Student: The target is a polyketide synthesis cyclase from Actinomycetes: MSRTLIVARMAETDREAVAALFAESDAGPLPHKVGVRARTLFHYHGLYFHLIESDDGVDDRIEAVRGDRDFRDLSAALDAYIRPYDPDTWRSPADAMATAFYHWRRDA

The starting binder is an antibody Fv: VH: QVQLKESGPGILQPSQTLSLTCSFSGFSLSTSGVGVSWIRQPSGKGLEWLAHISSSDKKDYNPSLKSRLKISKDTSNNQVFLKITSVDTADTATYYCVQEPLDYWGQGTSVTVSS VL: DIVLTQSPGSLAVSLGQRATISCRASESLVRIWGTNLHWYQQKPGQPPKLLIYRVSKRASGIPDRFSGSGSRTDFTLTINPVEADDVATYYCQQDAHLTYTFGAGTKLEIK

Predicted complex (target, then binder):
Amino acid sequence: MSRTLIVARMAETDREAVAALFAESDAGPLPHKVGVRARTLFHYHGLYFHLIESDDGVDDRIEAVRGDRDFRDLSAALDAYIRPYDPDTWRSPADAMATAFYHWRRDA
Amino acid sequence: QVQLKESGPGILQPSQTLSLTCSFSGFSLSTSGVGVSWIRQPSGKGLEWLAHISSSDKKDYNPSLKSRLKISKDTSNNQVFLKITSVDTADTATYYCVQEPLDYWGQGTSVTVSS
Amino acid sequence: DIVLTQSPGSLAVSLGQRATISCRASESLVRIWGTNLHWYQQKPGQPPKLLIYRVSKRASGIPDRFSGSGSRTDFTLTINPVEADDVATYYCQQDAHLTYTFGAGTKLEIK
Repeated sequence: MSRTLIVARMAETDREAVAALFAESDAGPLPHKVGVRARTLFHYHGLYFHLIESDDGVDDRIEAVRGDRDFRDLSAALDAYIRPYDPDTWRSPADAMATAFYHWRRDA
Repeated sequence: QVQLKESGPGILQPSQTLSLTCSFSGFSLSTSGVGVSWIRQPSGKGLEWLAHISSSDKKDYNPSLKSRLKISKDTSNNQVFLKITSVDTADTATYYCVQEPLDYWGQGTSVTVSS
Repeated sequence: DIVLTQSPGSLAVSLGQRATISCRASESLVRIWGTNLHWYQQKPGQPPKLLIYRVSKRASGIPDRFSGSGSRTDFTLTINPVEADDVATYYCQQDAHLTYTFGAGTKLEIK
């Protein structure tokens, strides 16, 4: 199970609108197209955190679906609310992704 | 490997409807993350995007040409179609079909609208 | 529609030298998943070929003498060193909007 944390900027008052966009999209085929198993959204002092759990890393999967209409429709709608953390370095999905530097799991 | 090939009438007269076919292999429009666009290029000039169709049958058109364009697909035969109504000499160009996200291009088909 | 303005319209460069091609967008191309500016090479009689995507990532099989840079609205394609095989027209392209647009092209020649 791979975990990806996306970091960006969002106003607190936009939480419900953003959650509704993902809820609608997650009821459709897009999570399967990208390989998403779970999604959790957080807000903290103007920061947007998006935790994705998937079988494989999602940055290559996001690039693979960049022409998909469902993906493009969701992305365009989210653009009204989600702003890059640093627009000057925001070139690809990987630039929004936090660097994981420690992992621990209690194995069965 | 991904391959696309365009076919069309070559020459037609003003006011007719241009019908173009894109036949492709190496991918299917039942596969998520793919789609097909049509792009044209008049001789010695730049590129103009016309339309695209996605695997989910969602369609977008260039707004300046939208009233004249119709895109459709036949997923089982790996084909995409473009129709352009009421052509005139400004529609003379090479027409390309391209796998989205614009990675793989066909060789193009030349279309001349003669007066 | 997003307008892409390329400069110069044509460029003559000696073999082994650096070629620099600019693309300016009428609005920021930054979106939620990155910056949606791409570069294509078109040789005479051929379809366009993807060189660089998302500003600076080289497409498969593209040599590292092709590089891209820039942010938001201002972007640059650099070819260094220029080789004879690079004689072509170069286009920037955006898919930040659902209506894709291209720059007018920059023709590269060897002097």

How does it sit?

Tutor: Binder residues are marked HC or LC for heavy or light chain and numbered sequentially along each chain; unmarked residues are the target's. All structures and binding effects here are computed estimates that only experiments could confirm.

In CDR-L1, LC Ile32 and LC Trp33 lie against a largely hydrophobic patch including Ile6, Phe71, Leu78 and Ile82, while LC Thr35 pairs with the backbone of Trp90 and Arg91. CDR-H2 forms salt bridges with Arg69, Asp70 and Asp73, and CDR-L3 meets Arg72.

Student: Tell me what HC Pro101→Glu does to affinity.

Tutor: It lowers predicted affinity. This CDR-H3 proline rests against Arg66. Glutamate might seem a natural partner, but the variant cannot be placed reliably, suggesting that the ring's shape or rigidity matters more.

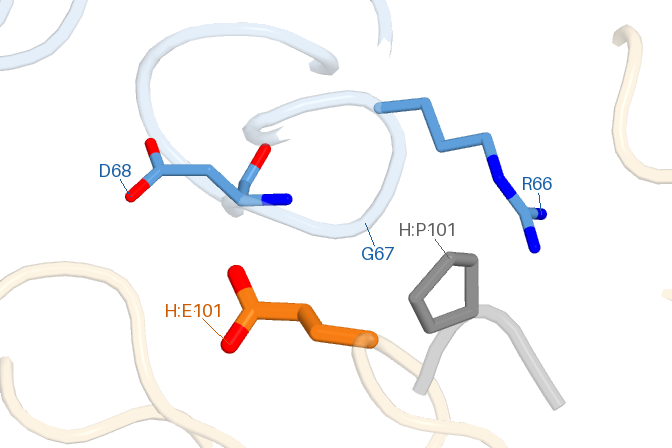
HC Pro101→Glu near Arg66, Gly67 and Asp68, with the old side chain gray, the new one orange and target residues blue. In every panel, a dashed line is a polar contact in that particular model; the text counts only contacts that most of the models share.

Student: Suppose LC Arg54→Glu were introduced. What would happen?

Tutor: Predicted binding would weaken sharply. The CDR-L2 arginine forms a salt bridge with Glu63 and lies along Arg91, Ser92 and Pro93. No dependable pose emerges with glutamate, which plausibly repels Glu63.

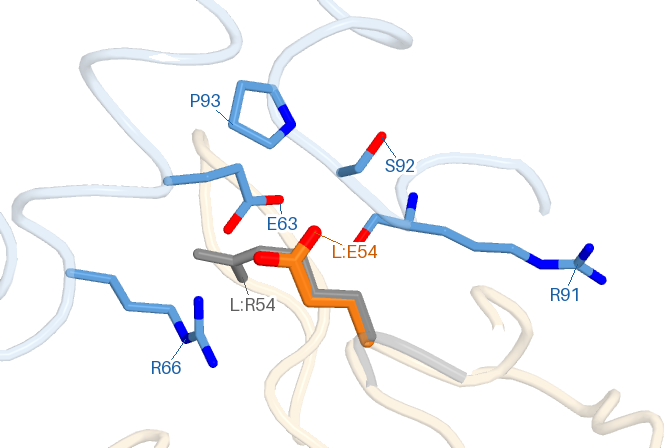
LC Arg54→Glu overlaid on the earlier pose, near Glu63, Arg91, Ser92 and Pro93.

Student: Does LC Ile32→Phe reduce affinity?

Tutor: Yes, greatly, in the prediction. Isoleucine nestles against Ser75, Leu78 and Ile82, and its backbone hydrogen-bonds to Trp90. The variant's position is uncertain; an aromatic ring may be too bulky here.

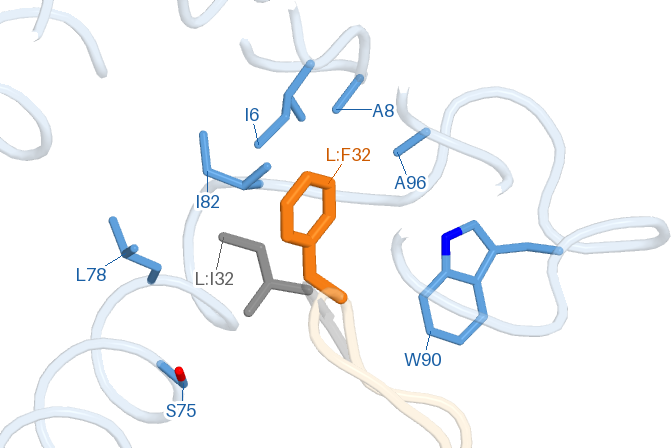
LC Ile32→Phe among Ser75, Leu78, Ile82 and Trp90.

Student: True or false: LC Val30→Trp strengthens binding.

Tutor: False; modelled binding gets much weaker. This CDR-L1 valine touches Pro84 and Trp90. Tryptophan yields no trustworthy arrangement, perhaps because it crowds the loop away from them.

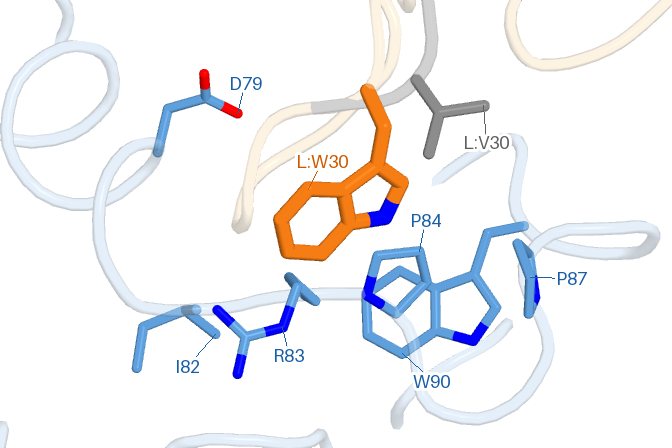
LC Val30→Trp beside Pro84 and Trp90.

Student: Describe the consequence of LC Ile32→Leu.

Tutor: Decline, as predicted, though milder than with phenylalanine. Leucine matches isoleucine's size but branches farther from the backbone. Its pose is unresolved, hinting that shape matters against Leu78 and Ile82.

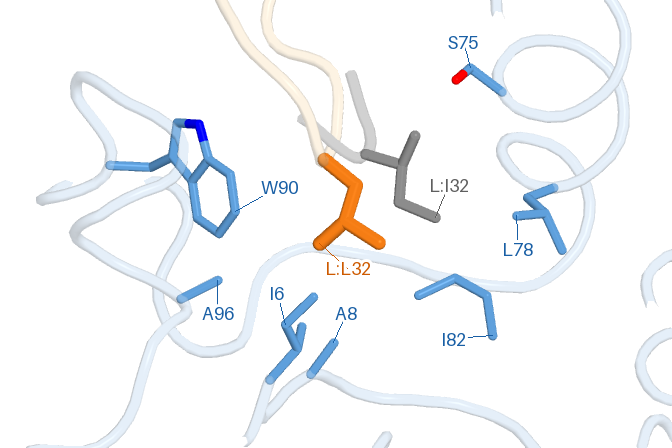
LC Ile32→Leu near Ser75, Leu78 and Ile82.

Student: What does LC Thr35→Tyr do to affinity?

Tutor: It lowers computed affinity substantially. Besides pairing backbones, the threonine hydrogen-bonds to Trp90's main chain and leans on Arg91. Tyrosine leaves the docking unsettled and probably cannot fit so close an approach.

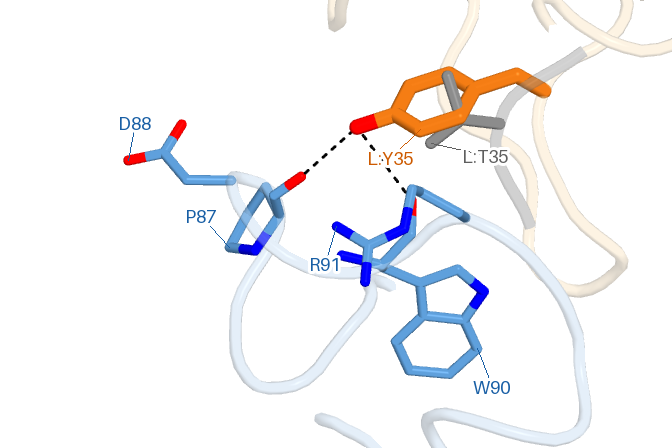
LC Thr35→Tyr next to Trp90 and Arg91.

Student: Suppose we introduce LC Tyr53→Lys.

Tutor: Predicted binding probably weakens, though with some doubt. This framework tyrosine only grazes Glu63. Lysine could in principle pair with that acid, but no convincing pose appears, and so faint a contact doesn't explain the result.

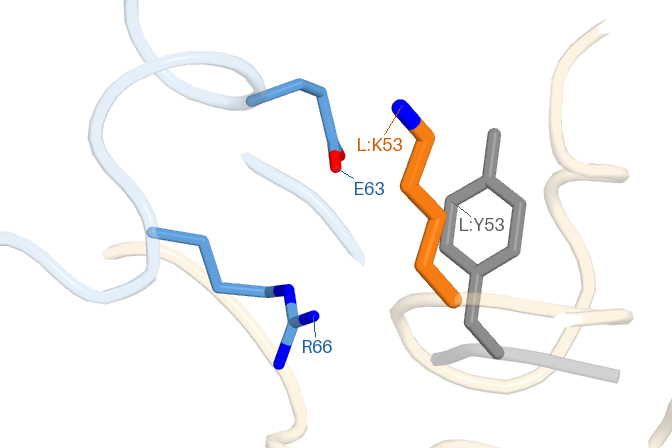
LC Tyr53→Lys near Glu63 and Arg66.

Student: Does LC Val55→Phe reduce affinity?

Tutor: Yes, a large drop is predicted. The CDR-L2 valine sits against Arg91. Aromatic rings can stack on arginine, but this variant has no reliable placement, so room may be lacking.

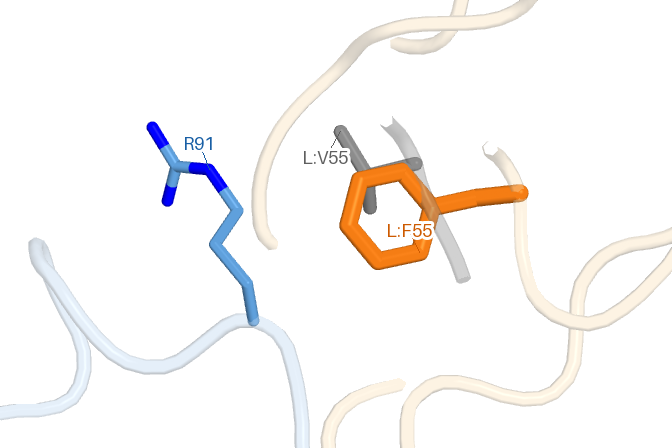
LC Val55→Phe beside Arg91.

Student: True or false: HC Lys59→Glu/LC Leu98→Tyr strengthens binding.

Tutor: True, predicted binding improves, and both edits enter the running best. In CDR-L3, leucine lies against Arg72; tyrosine keeps that contact, reaches Arg69 and Asp73, and hydrogen-bonds to Asp73. The CDR-H2 lysine has no consistent contact, and its replacement just brushes Arg69. Elsewhere, LC Ser56 gains a hydrogen bond to Arg91, while LC Arg31 loses its salt bridge with Asp79. The tyrosine's contacts are suggestive, but neither edit is tested alone.

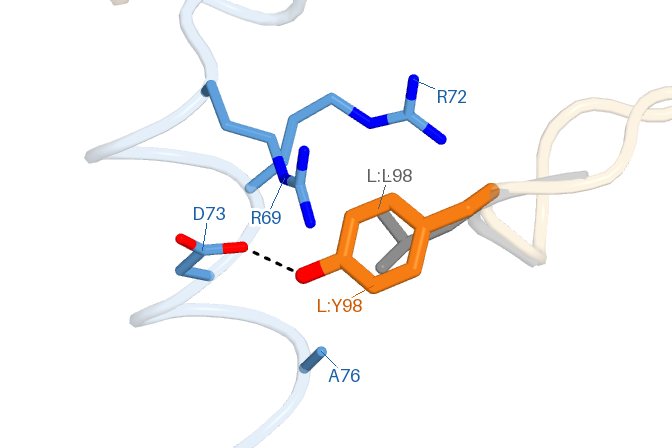
LC Leu98→Tyr near Arg69, Arg72 and Asp73.

Student: What follows from HC Gly33→Asp?

Tutor: Nothing, or nearly so, for predicted binding. This CDR-H1 glycine's backbone hydrogen-bonds to Asp68. Aspartate touches the target's Lys33 instead, while HC Ser32 loses its contact there. The exchange seems to balance, and glycine stays.

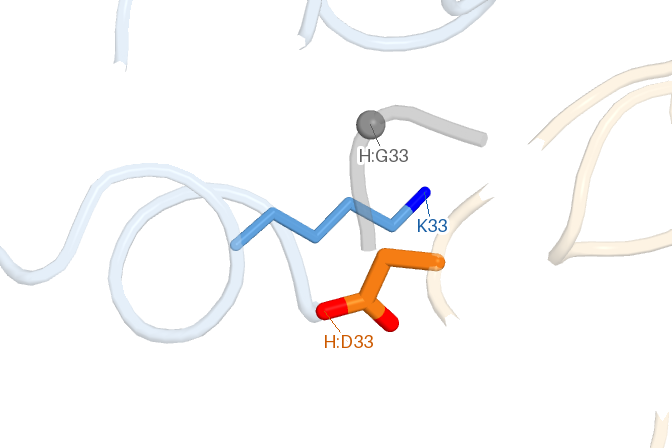
HC Gly33→Asp near target Lys33, with the old binder overlaid on the new pose.

Student: Tell me what LC Tyr98→Arg does.

Tutor: It lowers predicted affinity sharply. Arginine makes a salt bridge with Asp73, but gives up the ring's packing and brings positive charge close to Arg69. LC Ser56 also loses its bond to Arg91. Repulsion and lost packing apparently outweigh the new ion pair.

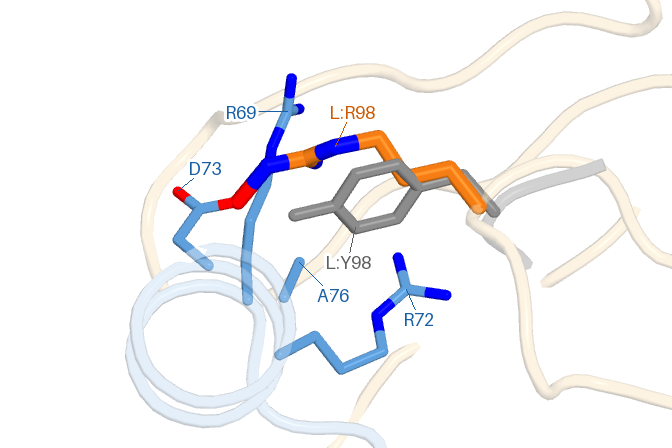
LC Tyr98→Arg among Arg69, Arg72 and Asp73.

Student: What would happen with HC Ser56→Phe/LC Gly34→Met?

Tutor: Binding would be expected to weaken greatly. The CDR-H2 serine skims Arg69 and Asp70, and the CDR-L1 glycine skims Trp90, Arg91 and Ser92. The variant finds no clear pose. Added bulk could obstruct either site, and the effects cannot be separated.

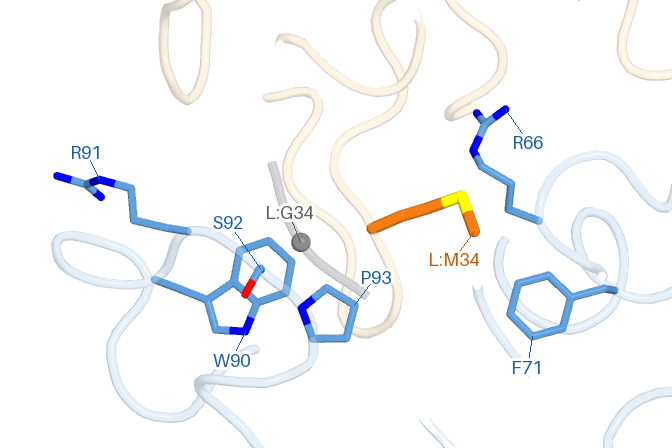
LC Gly34→Met near Trp90, Arg91 and Ser92.

Student: Does LC Ile32→Val reduce affinity?

Tutor: No, it raises predicted affinity and joins the running best. Valine keeps the contacts with Ser75, Leu78 and Ile82 and the backbone bonds to Asp79 and Trp90, and now also packs against Asp79. Elsewhere, HC Glu100 pairs with Arg72, HC Ser54 meets Arg69 and HC Pro101 meets Gly67, while the HC Ser32 contact with Lys33 and the LC Ser56 bond to Arg91 go. Given leucine and phenylalanine, I infer that this spot favors a compact side chain branched at the beta carbon.

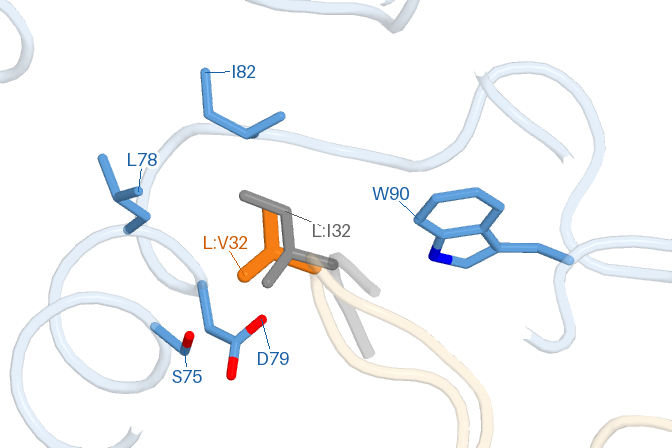
LC Ile32→Val among Ser75, Leu78, Asp79 and Ile82.

Student: True or false: LC Arg54→Gln strengthens binding.

Tutor: True, modelled binding improves, and the edit is kept. In the running best, arginine by now only grazes Glu63 and its surroundings. Glutamine settles against Ser92, LC Tyr53 packs against and hydrogen-bonds to Glu63, and LC Lys57 bonds to Ser92. The HC Glu100 salt bridge goes, as do contacts of LC Val30 with Trp90 and LC Trp33 with Ile62. Positive charge seems dispensable here, while glutamate's result, on an earlier design, argues against negative charge.

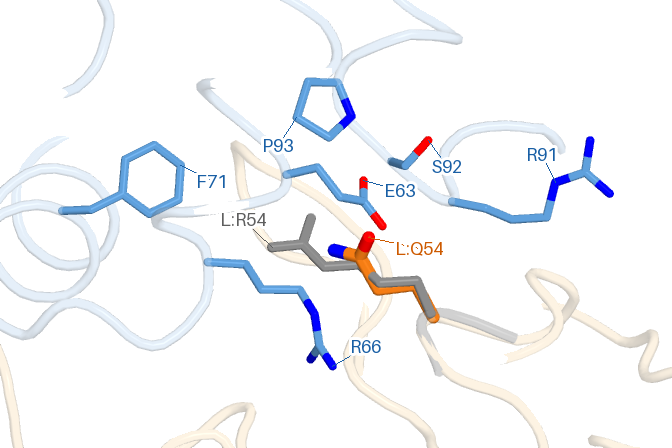
LC Arg54→Gln near Glu63, Arg91 and Ser92.

Student: Give me a verdict on HC Ser32→Thr.

Tutor: Weaker, by prediction. This CDR-H1 serine now touches Pro29 and hydrogen-bonds to Asp70 and, through a backbone bond, to Lys33. Threonine retains only a glancing contact with Lys33, although LC Val30 regains Trp90. The extra methyl may disturb the hydrogen-bonding geometry.

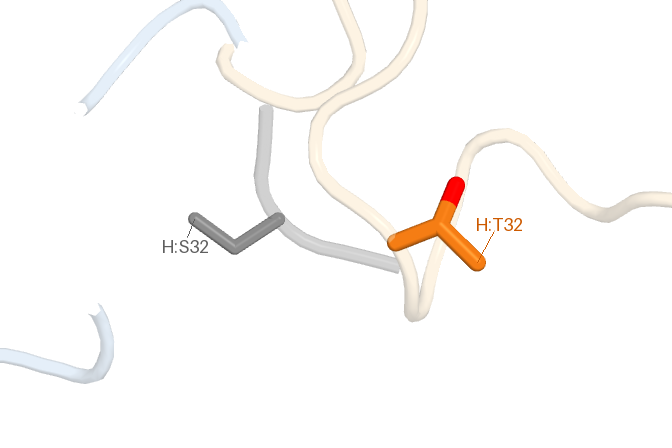
HC Ser32→Thr, with the old binder overlaid on the new pose and no target residue close enough to draw.

Student: What does LC Gly34→Ala/LC Lys57→Arg do to affinity?

Tutor: It lowers computed affinity. Alanine, like glycine, just skirts Trp90, Arg91 and Ser92. In CDR-L2, arginine preserves lysine's salt bridge with Glu63 and hydrogen bond to Ser92. The contacts don't explain the decline, and neither edit can be singled out.

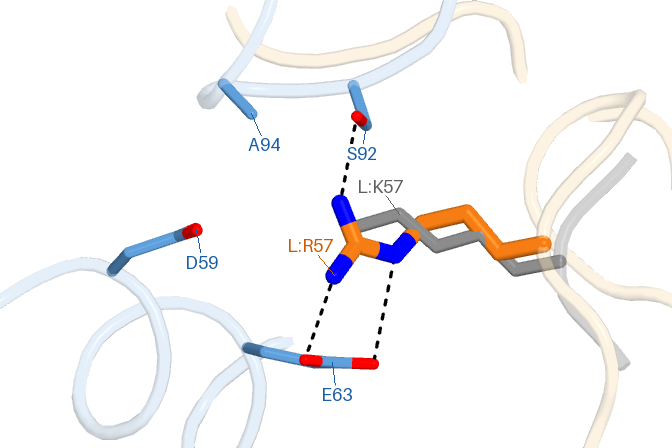
LC Lys57→Arg near Glu63 and Ser92.

Student: Which design comes out best overall?

Tutor: The one carrying HC Lys59→Glu/LC Ile32→Val/LC Arg54→Gln/LC Leu98→Tyr. It is predicted to bind far better than the start, with a confidently modelled interface.

Its sequence is: VH: QVQLKESGPGILQPSQTLSLTCSFSGFSLSTSGVGVSWIRQPSGKGLEWLAHISSSDKEDYNPSLKSRLKISKDTSNNQVFLKITSVDTADTATYYCVQEPLDYWGQGTSVTVSS VL: DIVLTQSPGSLAVSLGQRATISCRASESLVRVWGTNLHWYQQKPGQPPKLLIYQVSKRASGIPDRFSGSGSRTDFTLTINPVEADDVATYYCQQDAHYTYTFGAGTKLEIK

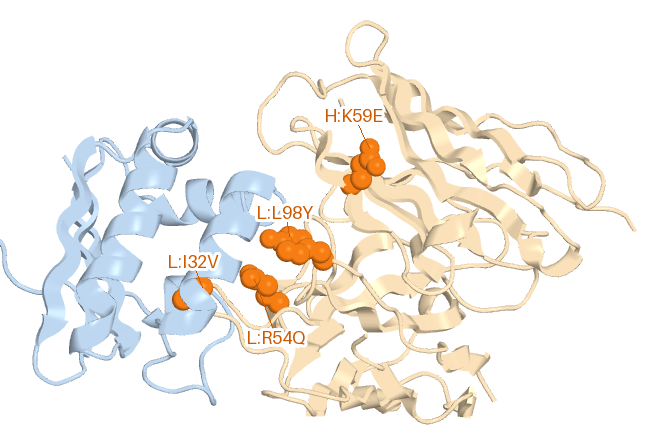
The whole final complex, with the target pale blue, the binder pale orange and side chains that differ from the start as orange spheres.

Student: So what does this target want from a binder?

Tutor: The predictions favor a close-fitting CDR-L1: small, beta-branched LC Val32 against Leu78 and Ile82, aromatic LC Trp33 against Ile6, Phe71 and Pro93, and compact LC Thr35 along the backbone of Trp90 and Arg91.

Around Glu63 and Ser92, they favor neutral, polar LC Gln54, with LC Tyr53 hydrogen-bonding and LC Lys57 supplying the positive charge. At Arg69 and Asp73, the preferred design offers the ring and hydroxyl of LC Tyr98, introduced together with HC Glu59, alongside salt bridges from HC Lys58 and HC Asp60. Small, polar HC Ser32 and rigid HC Pro101 appear worth keeping.

They disfavor large aromatics at LC positions 30, 32, 35 and 55, glutamate at LC 54 or HC 101, and arginine at LC 98. Even leucine at LC 32 and threonine at HC 32 weaken predicted binding, so a similar side chain is not necessarily a safe substitute.